The target is restriction endonuclease subunit R from a Flavobacteriaceae bacterium, perhaps only one domain of it, and the binder is a 93-residue minibinder.

Target sequence: MLKLNFKSYNFKIKIKDNKKFIFDIIRRKYILLTPEEWVRQHCLYHLIEEINIPASLIQVEKTISIGNTKGRFDIVAFNPDSSVYLIVECKAVNVEIDQNVFDQIARYSMNMNNSYLMVTNGISHYFCKIDHKLKRYLFLEQIPNYQEQKL
Starting binder sequence: GLKADKKKAKKYQDEFNELRKKINSKDPKQKIKIFEASFSIRFLIFEIEQSLKKMEKEDKDDNKKKKEDEIERLFELLSEEMKELKKLVKEQQ

The two are predicted to dock like this:
Amino acid sequence: MLKLNFKSYNFKIKIKDNKKFIFDIIRRKYILLTPEEWVRQHCLYHLIEEINIPASLIQVEKTISIGNTKGRFDIVAFNPDSSVYLIVECKAVNVEIDQNVFDQIARYSMNMNNSYLMVTNGISHYFCKIDHKLKRYLFLEQIPNYQEQKL
Amino acid sequence: GLKADKKKAKKYQDEFNELRKKINSKDPKQKIKIFEASFSIRFLIFEIEQSLKKMEKEDKDDNKKKKEDEIERLFELLSEEMKELKKLVKEQQ
């Protein structure tokens, strides 16, 4: 598998019918290993191990309804009060992160009242803080460590 | 009023759509600033449109005045972000 701009993690991988499957510790099942899934699984471990988001507050490929809008998100992390903390969009490594990718996730973020947004293709990572008072997106070098946030 | 604010919001939306077509930055630092400005503009236009929808349904003069003040503030922020995006587009290669 291609080396990503993440730390290396110890994944459980099995082969069935000449296809590779990777174990997802949040969904508790083996998932077909695609280029996008490779990125998503690295991002998941990054959030848990480097950003220290509790695994119990993370959902993967979850449909969320806010008002009249429904969205399916690659990774969602919640605050302890069940409000949305972080939304993540993962792309395969060969997908350039451009304005169209940001347009897709921005539409959902405007309805979600989340504090942070992340977009990644496994090589390039973009992190945003959302200032809901000033209606601004502020790009960061990294999502802050979860345990240091007051909610 | 409401009709004028809707026309103004549409004008900003059209202007933003035209600026988007010109985005072609290759410098990484400039790309990030363009993404930041573009996201903020979308957010502001969305919030203005939502506030205008809520104001159409407002019956009380005091609540209507508060909505009008908030919409004016949002337009001021939007104008600032549009100026920033125009600058970034002009400076790109």

Nothing here was measured in a laboratory: the structures, the contacts and the effects on binding are all computational predictions.

Q: Trial 1 makes the mutation E36A in the starting design, which is the first parent. Glu36 is on the binder's helix 2, where it packs against the target's Tyr137, Leu138 and Phe139, and its side chain hydrogen-bonds to the backbone of Phe139. I'm curious whether alanine there leaves the target bound more firmly than the parent does. What would you say?

A: No, less firmly, by the prediction. The model finds no placement of Ala36 it can trust, so its new contacts can't be read. Alanine has no polar group at its tip, so the likely cost is the hydrogen bond to Phe139. The parent stays as it is.

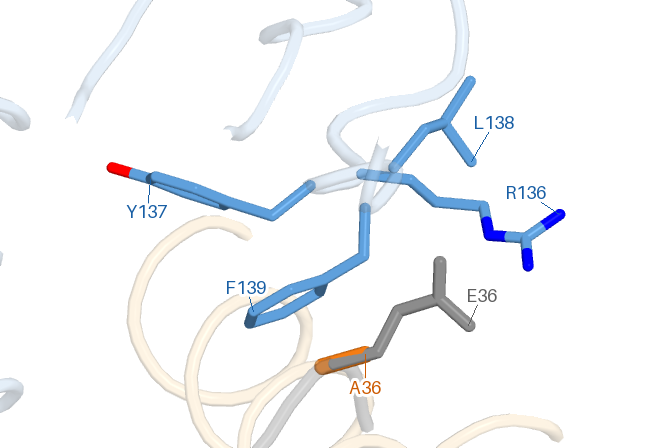
Close-up of E36A, with the old side chain in gray, the new one in orange and the target's Arg136, Tyr137, Leu138 and Phe139 in blue. In every panel, a dashed line is a polar contact in that particular model; the description keeps to bonds found in a majority of the models.

Q: Trial 2 returns to the same binder position with E36Q. The parent still has Glu36, with its packing on Tyr137, Leu138 and Phe139 and its hydrogen bond to the backbone of Phe139. Can you evaluate how glutamine affects this binder compared with the parent?

A: It probably matches the parent, which is kept. In the model, Gln36 still packs against Tyr137 and Phe139 and still hydrogen-bonds to the backbone of Phe139, though it no longer touches Leu138. Glutamine is about as long as glutamate but uncharged, which suggests that the negative charge matters little here.

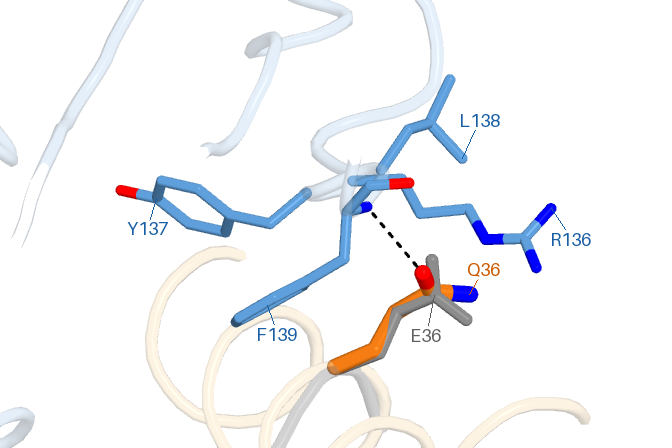
Close-up of E36Q beside the target's Arg136, Tyr137, Leu138 and Phe139.

Q: Trial 3 makes two mutations at once, S40D and L77I. Ser40, on the binder's helix 2, packs against the target's Arg136 and hydrogen-bonds to the backbone of Tyr137. Leu77, on helix 3, packs against Leu134. Would you expect the pair to help this binder engage the target?

A: No, the pair should hinder engagement, and by a large margin. The model gives no reliable position for either new side chain, so the contacts don't explain the drop. An aspartate near Arg136 might look attractive on charge alone, but that isn't enough to rescue this pair. Because the two changes are made together, neither can be blamed by itself. The parent is unchanged.

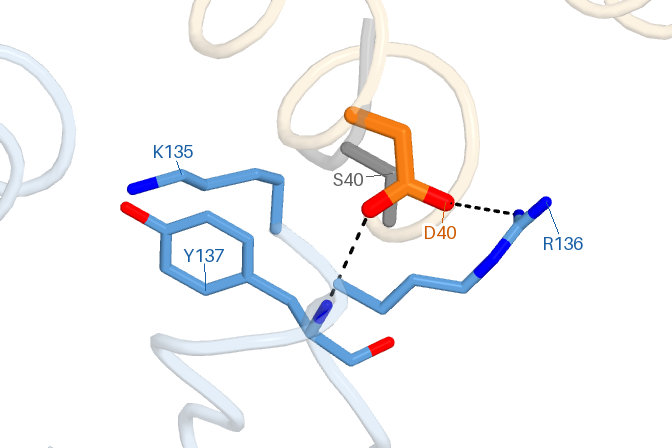
Close-up of S40D beside the target's Lys135, Arg136 and Tyr137.

Q: Trial 4 is E47S. Glu47 sits further along the binder's helix 2, packing against the target's Lys135 and forming a salt bridge with it. Does swapping it for serine weaken the interaction between the binder and the target?

A: No, the interaction is predicted to tighten, and E47S is carried forward into a new parent. That is surprising on the contacts alone: Ser47 still packs against Lys135, but the salt bridge is gone, and Glu36 loses its packing on Tyr137 as well. Nothing in the contacts accounts for the gain. What the trial does show is that a visible salt bridge isn't always worth keeping.

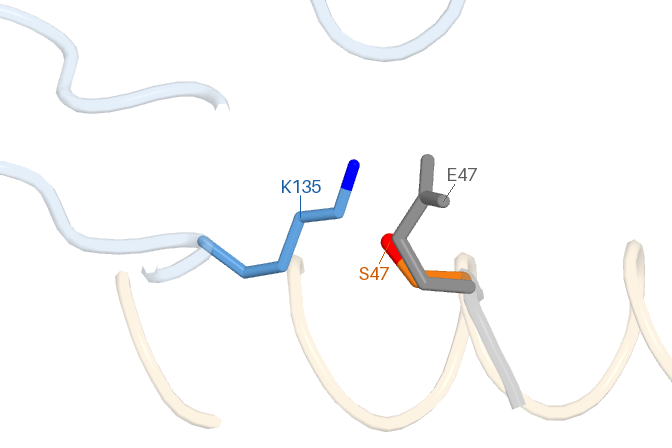
Close-up of E47S beside the target's Lys135.

Q: Trial 5 tests F43L in the parent that now carries Ser47. Phe43, on the binder's helix 2, packs against five target residues: Met110, Ile130, His132, Lys135 and Tyr137. Does the F43L variant gain or lose affinity for the target compared with the parent?

A: It loses affinity, according to the prediction, and the parent keeps Phe43. Leu43 packs only against Lys135 and Tyr137, giving up Met110, Ile130 and His132. Leucine is smaller than phenylalanine and has no ring, so in this parent it probably covers too little of the target's surface.

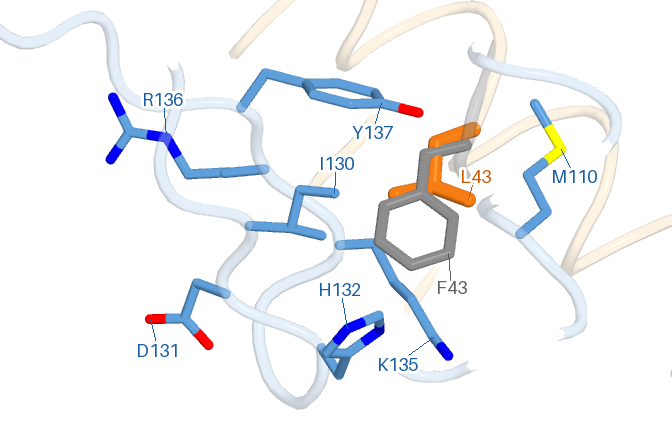
Close-up of F43L beside the target's Met110, Ile130, Asp131, His132, Lys135, Arg136 and Tyr137.

Q: Trial 6 is F39H. Phe39, one turn before Phe43 on the binder's helix 2, packs against the target's Phe102, Ala106, Leu117 and Tyr137. True or false: compared with the parent, F39H changes binding to the target very little?

A: True, as far as the model can tell, and the parent stays. His39 keeps its packing on Phe102 and Tyr137 and picks up Asp103, while losing Ala106 and Leu117. Elsewhere, Glu36 regains contact with Tyr137. Histidine is also aromatic, which may be why it can stand in for phenylalanine, with the contacts gained roughly offsetting those lost.

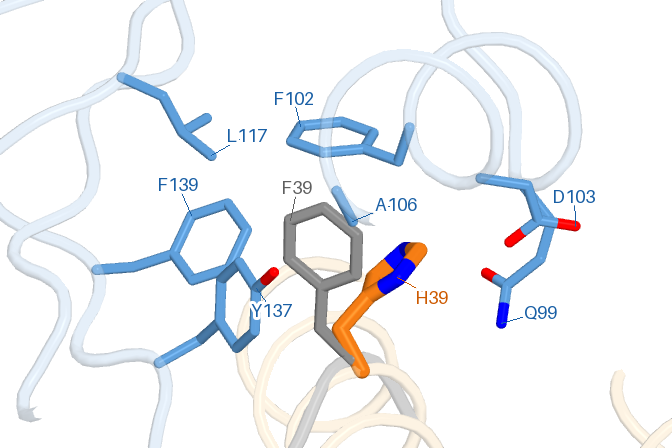
Close-up of F39H beside the target's Gln99, Phe102, Asp103, Ala106, Leu117, Tyr137 and Phe139.

Q: Trial 7 is E36D. In the current parent, the binder's Glu36 packs against the target's Leu138 and Phe139 and hydrogen-bonds to the backbone of Phe139. I'd appreciate your insight: does aspartate there leave the target bound more firmly than the parent does?

A: No, much less firmly, in the model's estimate. No dependable placement emerges for Asp36, so its contacts can't be listed. Aspartate keeps the negative charge but is shorter than glutamate. Since the longer, uncharged glutamine held level earlier, length seems to matter more than charge at this position. The parent keeps Glu36.

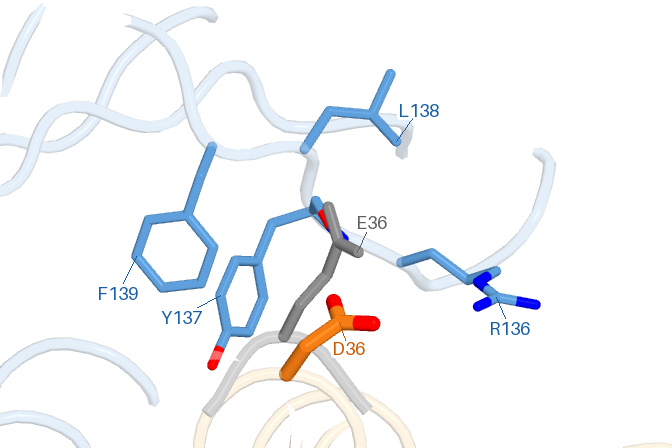
Close-up of E36D beside the target's Arg136, Tyr137, Leu138 and Phe139.

Q: Trial 8 is S40Y. The binder's Ser40 packs against the target's Arg136 and hydrogen-bonds to the backbone of Tyr137. How does a tyrosine there affect this binder compared with the parent?

A: It probably underperforms the parent, which is retained. Tyr40 still packs against Arg136 but loses the hydrogen bond to Tyr137, and the whole binder shifts on the target. Some contacts appear: Phe35's backbone hydrogen-bonds to Gln99, and Phe39 reaches Asp103 and Met110. Others vanish: Arg20's salt bridge with Asp103, and Phe43's packing on Met110 and Ile130. Tyrosine is far larger than serine, and there is probably too little room for it here.

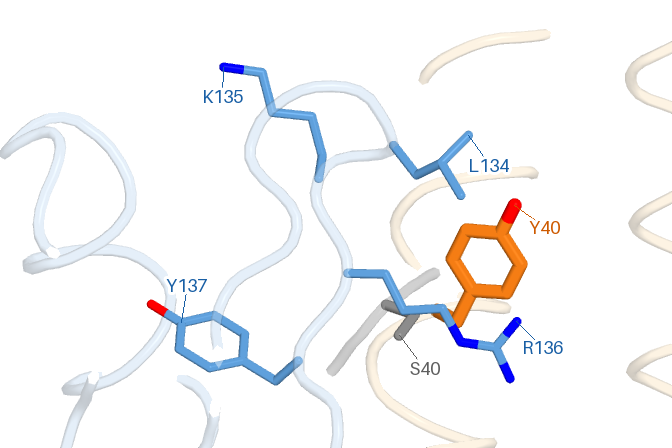
Close-up of S40Y beside the target's Leu134, Lys135, Arg136 and Tyr137.

Q: Trial 9 is R20V. Arg20 is on the binder's helix 1 and forms a salt bridge with the target's Asp103. Would you expect valine to help this binder engage the target?

A: No, engagement seems unaffected in the prediction, and the parent stays. Val20 has no lasting contact with the target. Valine can't form a salt bridge, so the one it replaces seems to contribute little to the predicted binding.

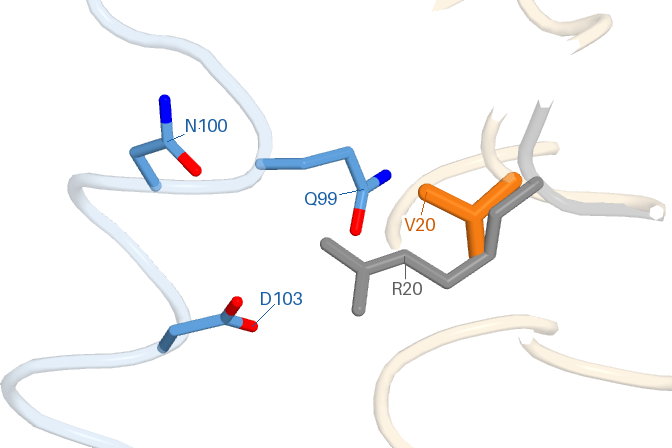
Close-up of R20V beside the target's Gln99, Asn100 and Asp103.

Q: Trial 10 is S40M, at the binder position where serine packs against the target's Arg136 and hydrogen-bonds to the backbone of Tyr137. Does methionine weaken the interaction between the binder and the target?

A: Yes, it is predicted to weaken the interaction severely. The model can't place Met40 with confidence, so there are no new contacts to compare. Methionine is bulkier than serine and can't replace its hydrogen bond, and either difference could contribute. The parent keeps Ser40.

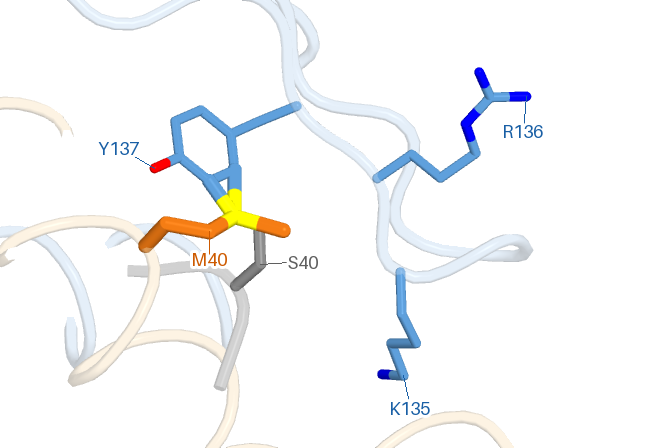
Close-up of S40M beside the target's Lys135, Arg136 and Tyr137.

Q: Trial 11 is R42M. Arg42, on the binder's helix 2, packs against the target's Asp103 and forms a salt bridge with it. Does the R42M variant gain or lose affinity for the target compared with the parent?

A: It gains affinity, by the prediction, and becomes the new parent, carrying Met42 alongside Ser47. Met42 gives up the salt bridge but packs against Asp103, Arg107 and Met110. A likely reason is that an uncharged, greasy side chain suits Met110 better than arginine does, and no longer sets a positive charge near Arg107.

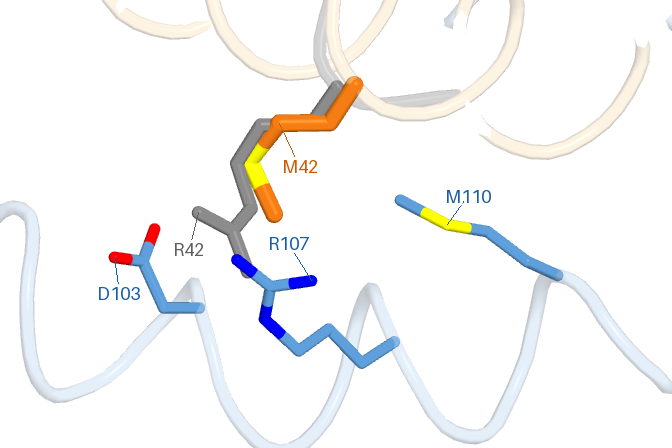
Close-up of R42M beside the target's Asp103, Arg107 and Met110.

Q: Trial 12 makes two mutations together, F39L and F43L. In this parent, the binder's Phe39 packs against the target's Phe102, Tyr137 and Phe139, and Phe43 against Met110, Ile130, His132, Lys135 and Tyr137. True or false: compared with the parent, the pair changes binding to the target very little?

A: False; binding is predicted to improve, and both leucines enter the new parent. Leu39 keeps all three of Phe39's contacts. Leu43 keeps Met110, Lys135 and Tyr137 but drops Ile130 and His132. F43L alone did worse in an earlier parent that still had Arg42, so the gain may depend on F39L, on Met42 or on the combination. F39L is never tried alone, so the question stays open.

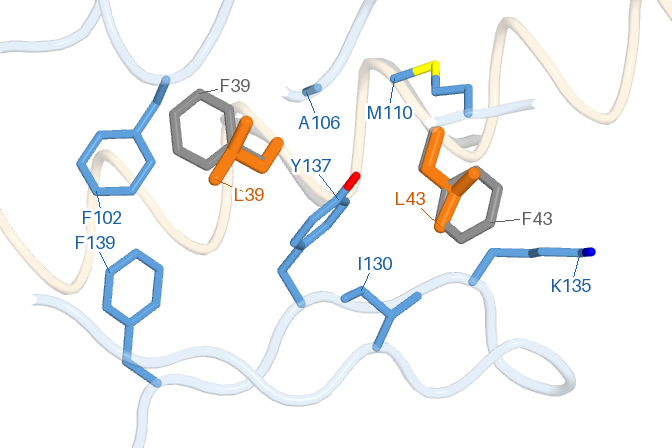
Close-up of F39L and F43L beside the target's Phe102, Ala106, Met110, Ile130, Lys135, Tyr137 and Phe139.

Q: Trial 13 is R20K. The binder's Arg20 makes a salt bridge with the target's Asp103. Does lysine there leave the target bound more firmly than the parent does?

A: No, just as firmly, in the model's view, so the parent stands. Lys20 forms the same salt bridge with Asp103. Lysine carries the same positive charge, so a match is unsurprising, and even valine made no real difference here.

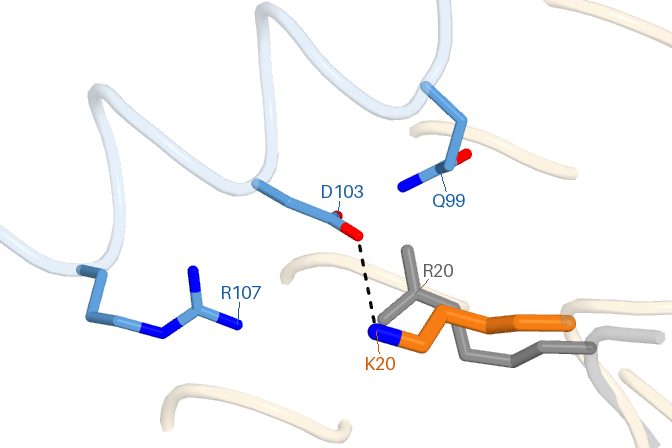
Close-up of R20K beside the target's Gln99, Asp103 and Arg107.

Q: Trial 14 pairs I32L with K54E. Ile32, on the binder's helix 2, packs against the target's Tyr126 and Phe139, while Lys54, on the same helix, has no steady contact with the target. How does the pair compare with the parent?

A: It probably matches the parent, which is kept. Leu32 packs against the same two residues, and Glu54 still has no steady contact. Isoleucine and leucine are the same size and equally nonpolar, so an even exchange is plausible, though the pair was tested only together.

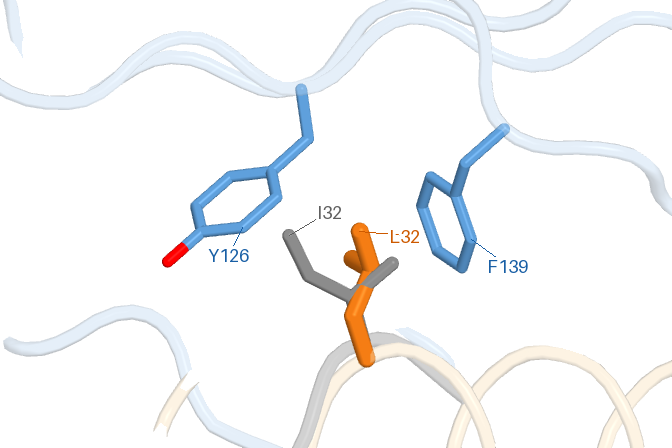
Close-up of I32L beside the target's Tyr126 and Phe139.

Q: Trial 15 is L39W. The binder's Leu39 packs against the target's Phe102, Tyr137 and Phe139. Would you expect tryptophan to help this binder engage the target?

A: No, it should hinder engagement badly, the model predicts. Yet Trp39 gains contacts: it hydrogen-bonds to the backbone of Phe102 and packs against Phe102, Ala106, Leu117, Cys128 and Tyr137, losing only Phe139. The contact list therefore doesn't explain the result. Tryptophan's bulk may simply be more than this site can take. The parent keeps Leu39.

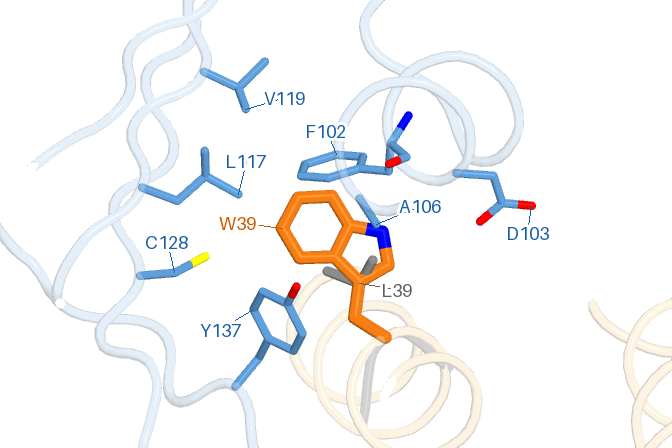
Close-up of L39W beside the target's Phe102, Asp103, Ala106, Leu117, Val119, Cys128 and Tyr137.

Q: Trial 16 is L39R, at the same binder position, where leucine packs against the target's Phe102, Tyr137 and Phe139. Does arginine weaken the interaction between the binder and the target?

A: Yes, it is predicted to weaken it greatly, and the parent stands. Arg39 packs against Phe102, Asp103 and Tyr137 and gains a salt bridge with Asp103, but loses Phe139. A charged side chain probably sits poorly among the target's aromatic residues, and the new salt bridge doesn't make up for it.

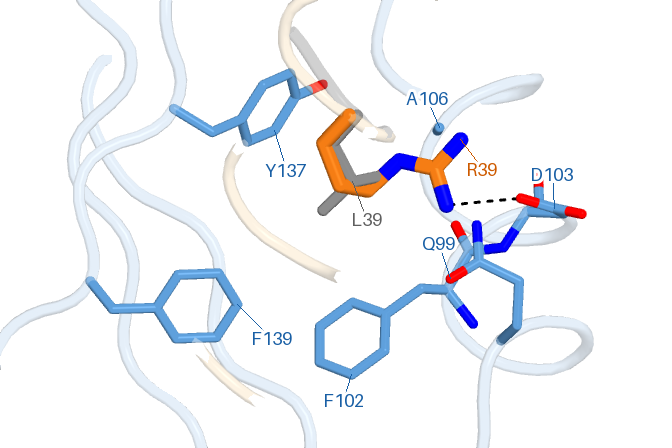
Close-up of L39R beside the target's Gln99, Phe102, Asp103, Ala106, Tyr137 and Phe139.

Q: Which design is the best overall?

A: It is the parent left standing after the last trial, with four mutations from the start: F39L, R42M, F43L and E47S. It is predicted to bind far better than the starting design, and the model is confident in its interface.

Final binder sequence: GLKADKKKAKKYQDEFNELRKKINSKDPKQKIKIFEASLSIMLLIFSIEQSLKKMEKEDKDDNKKKKEDEIERLFELLSEEMKELKKLVKEQQ

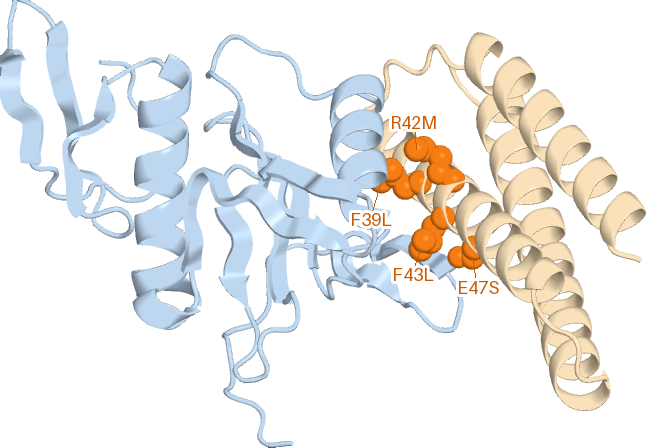
The whole final complex, with the target in pale blue, the binder in pale orange and the side chains that differ from the start as orange spheres.

Q: So what does this target want from a binder?

A: The predictions favor a helix that lays mostly nonpolar side chains across the target's Phe102, Met110, Tyr137 and Phe139. Binder positions 39, 42 and 43 do much of this work. Position 39 favors a mid-sized nonpolar residue such as leucine; avoid tryptophan and arginine. Position 42 favors methionine over arginine. Position 43 needs a nonpolar side chain, but whether phenylalanine or leucine is better seems to depend on its neighbors.

Two polar positions look demanding. Position 36 favors a side chain as long as glutamate or glutamine, able to hydrogen-bond to the backbone of Phe139; avoid alanine and aspartate. Position 40 favors small serine, which hydrogen-bonds to the backbone of Tyr137; avoid tyrosine and methionine, and treat aspartate with caution, since it was tried only alongside L77I.

Salt bridges at the rim earn less than they seem to. Those from positions 42 and 47 are given up in variants predicted to bind better, and losing the one from position 20 changes little.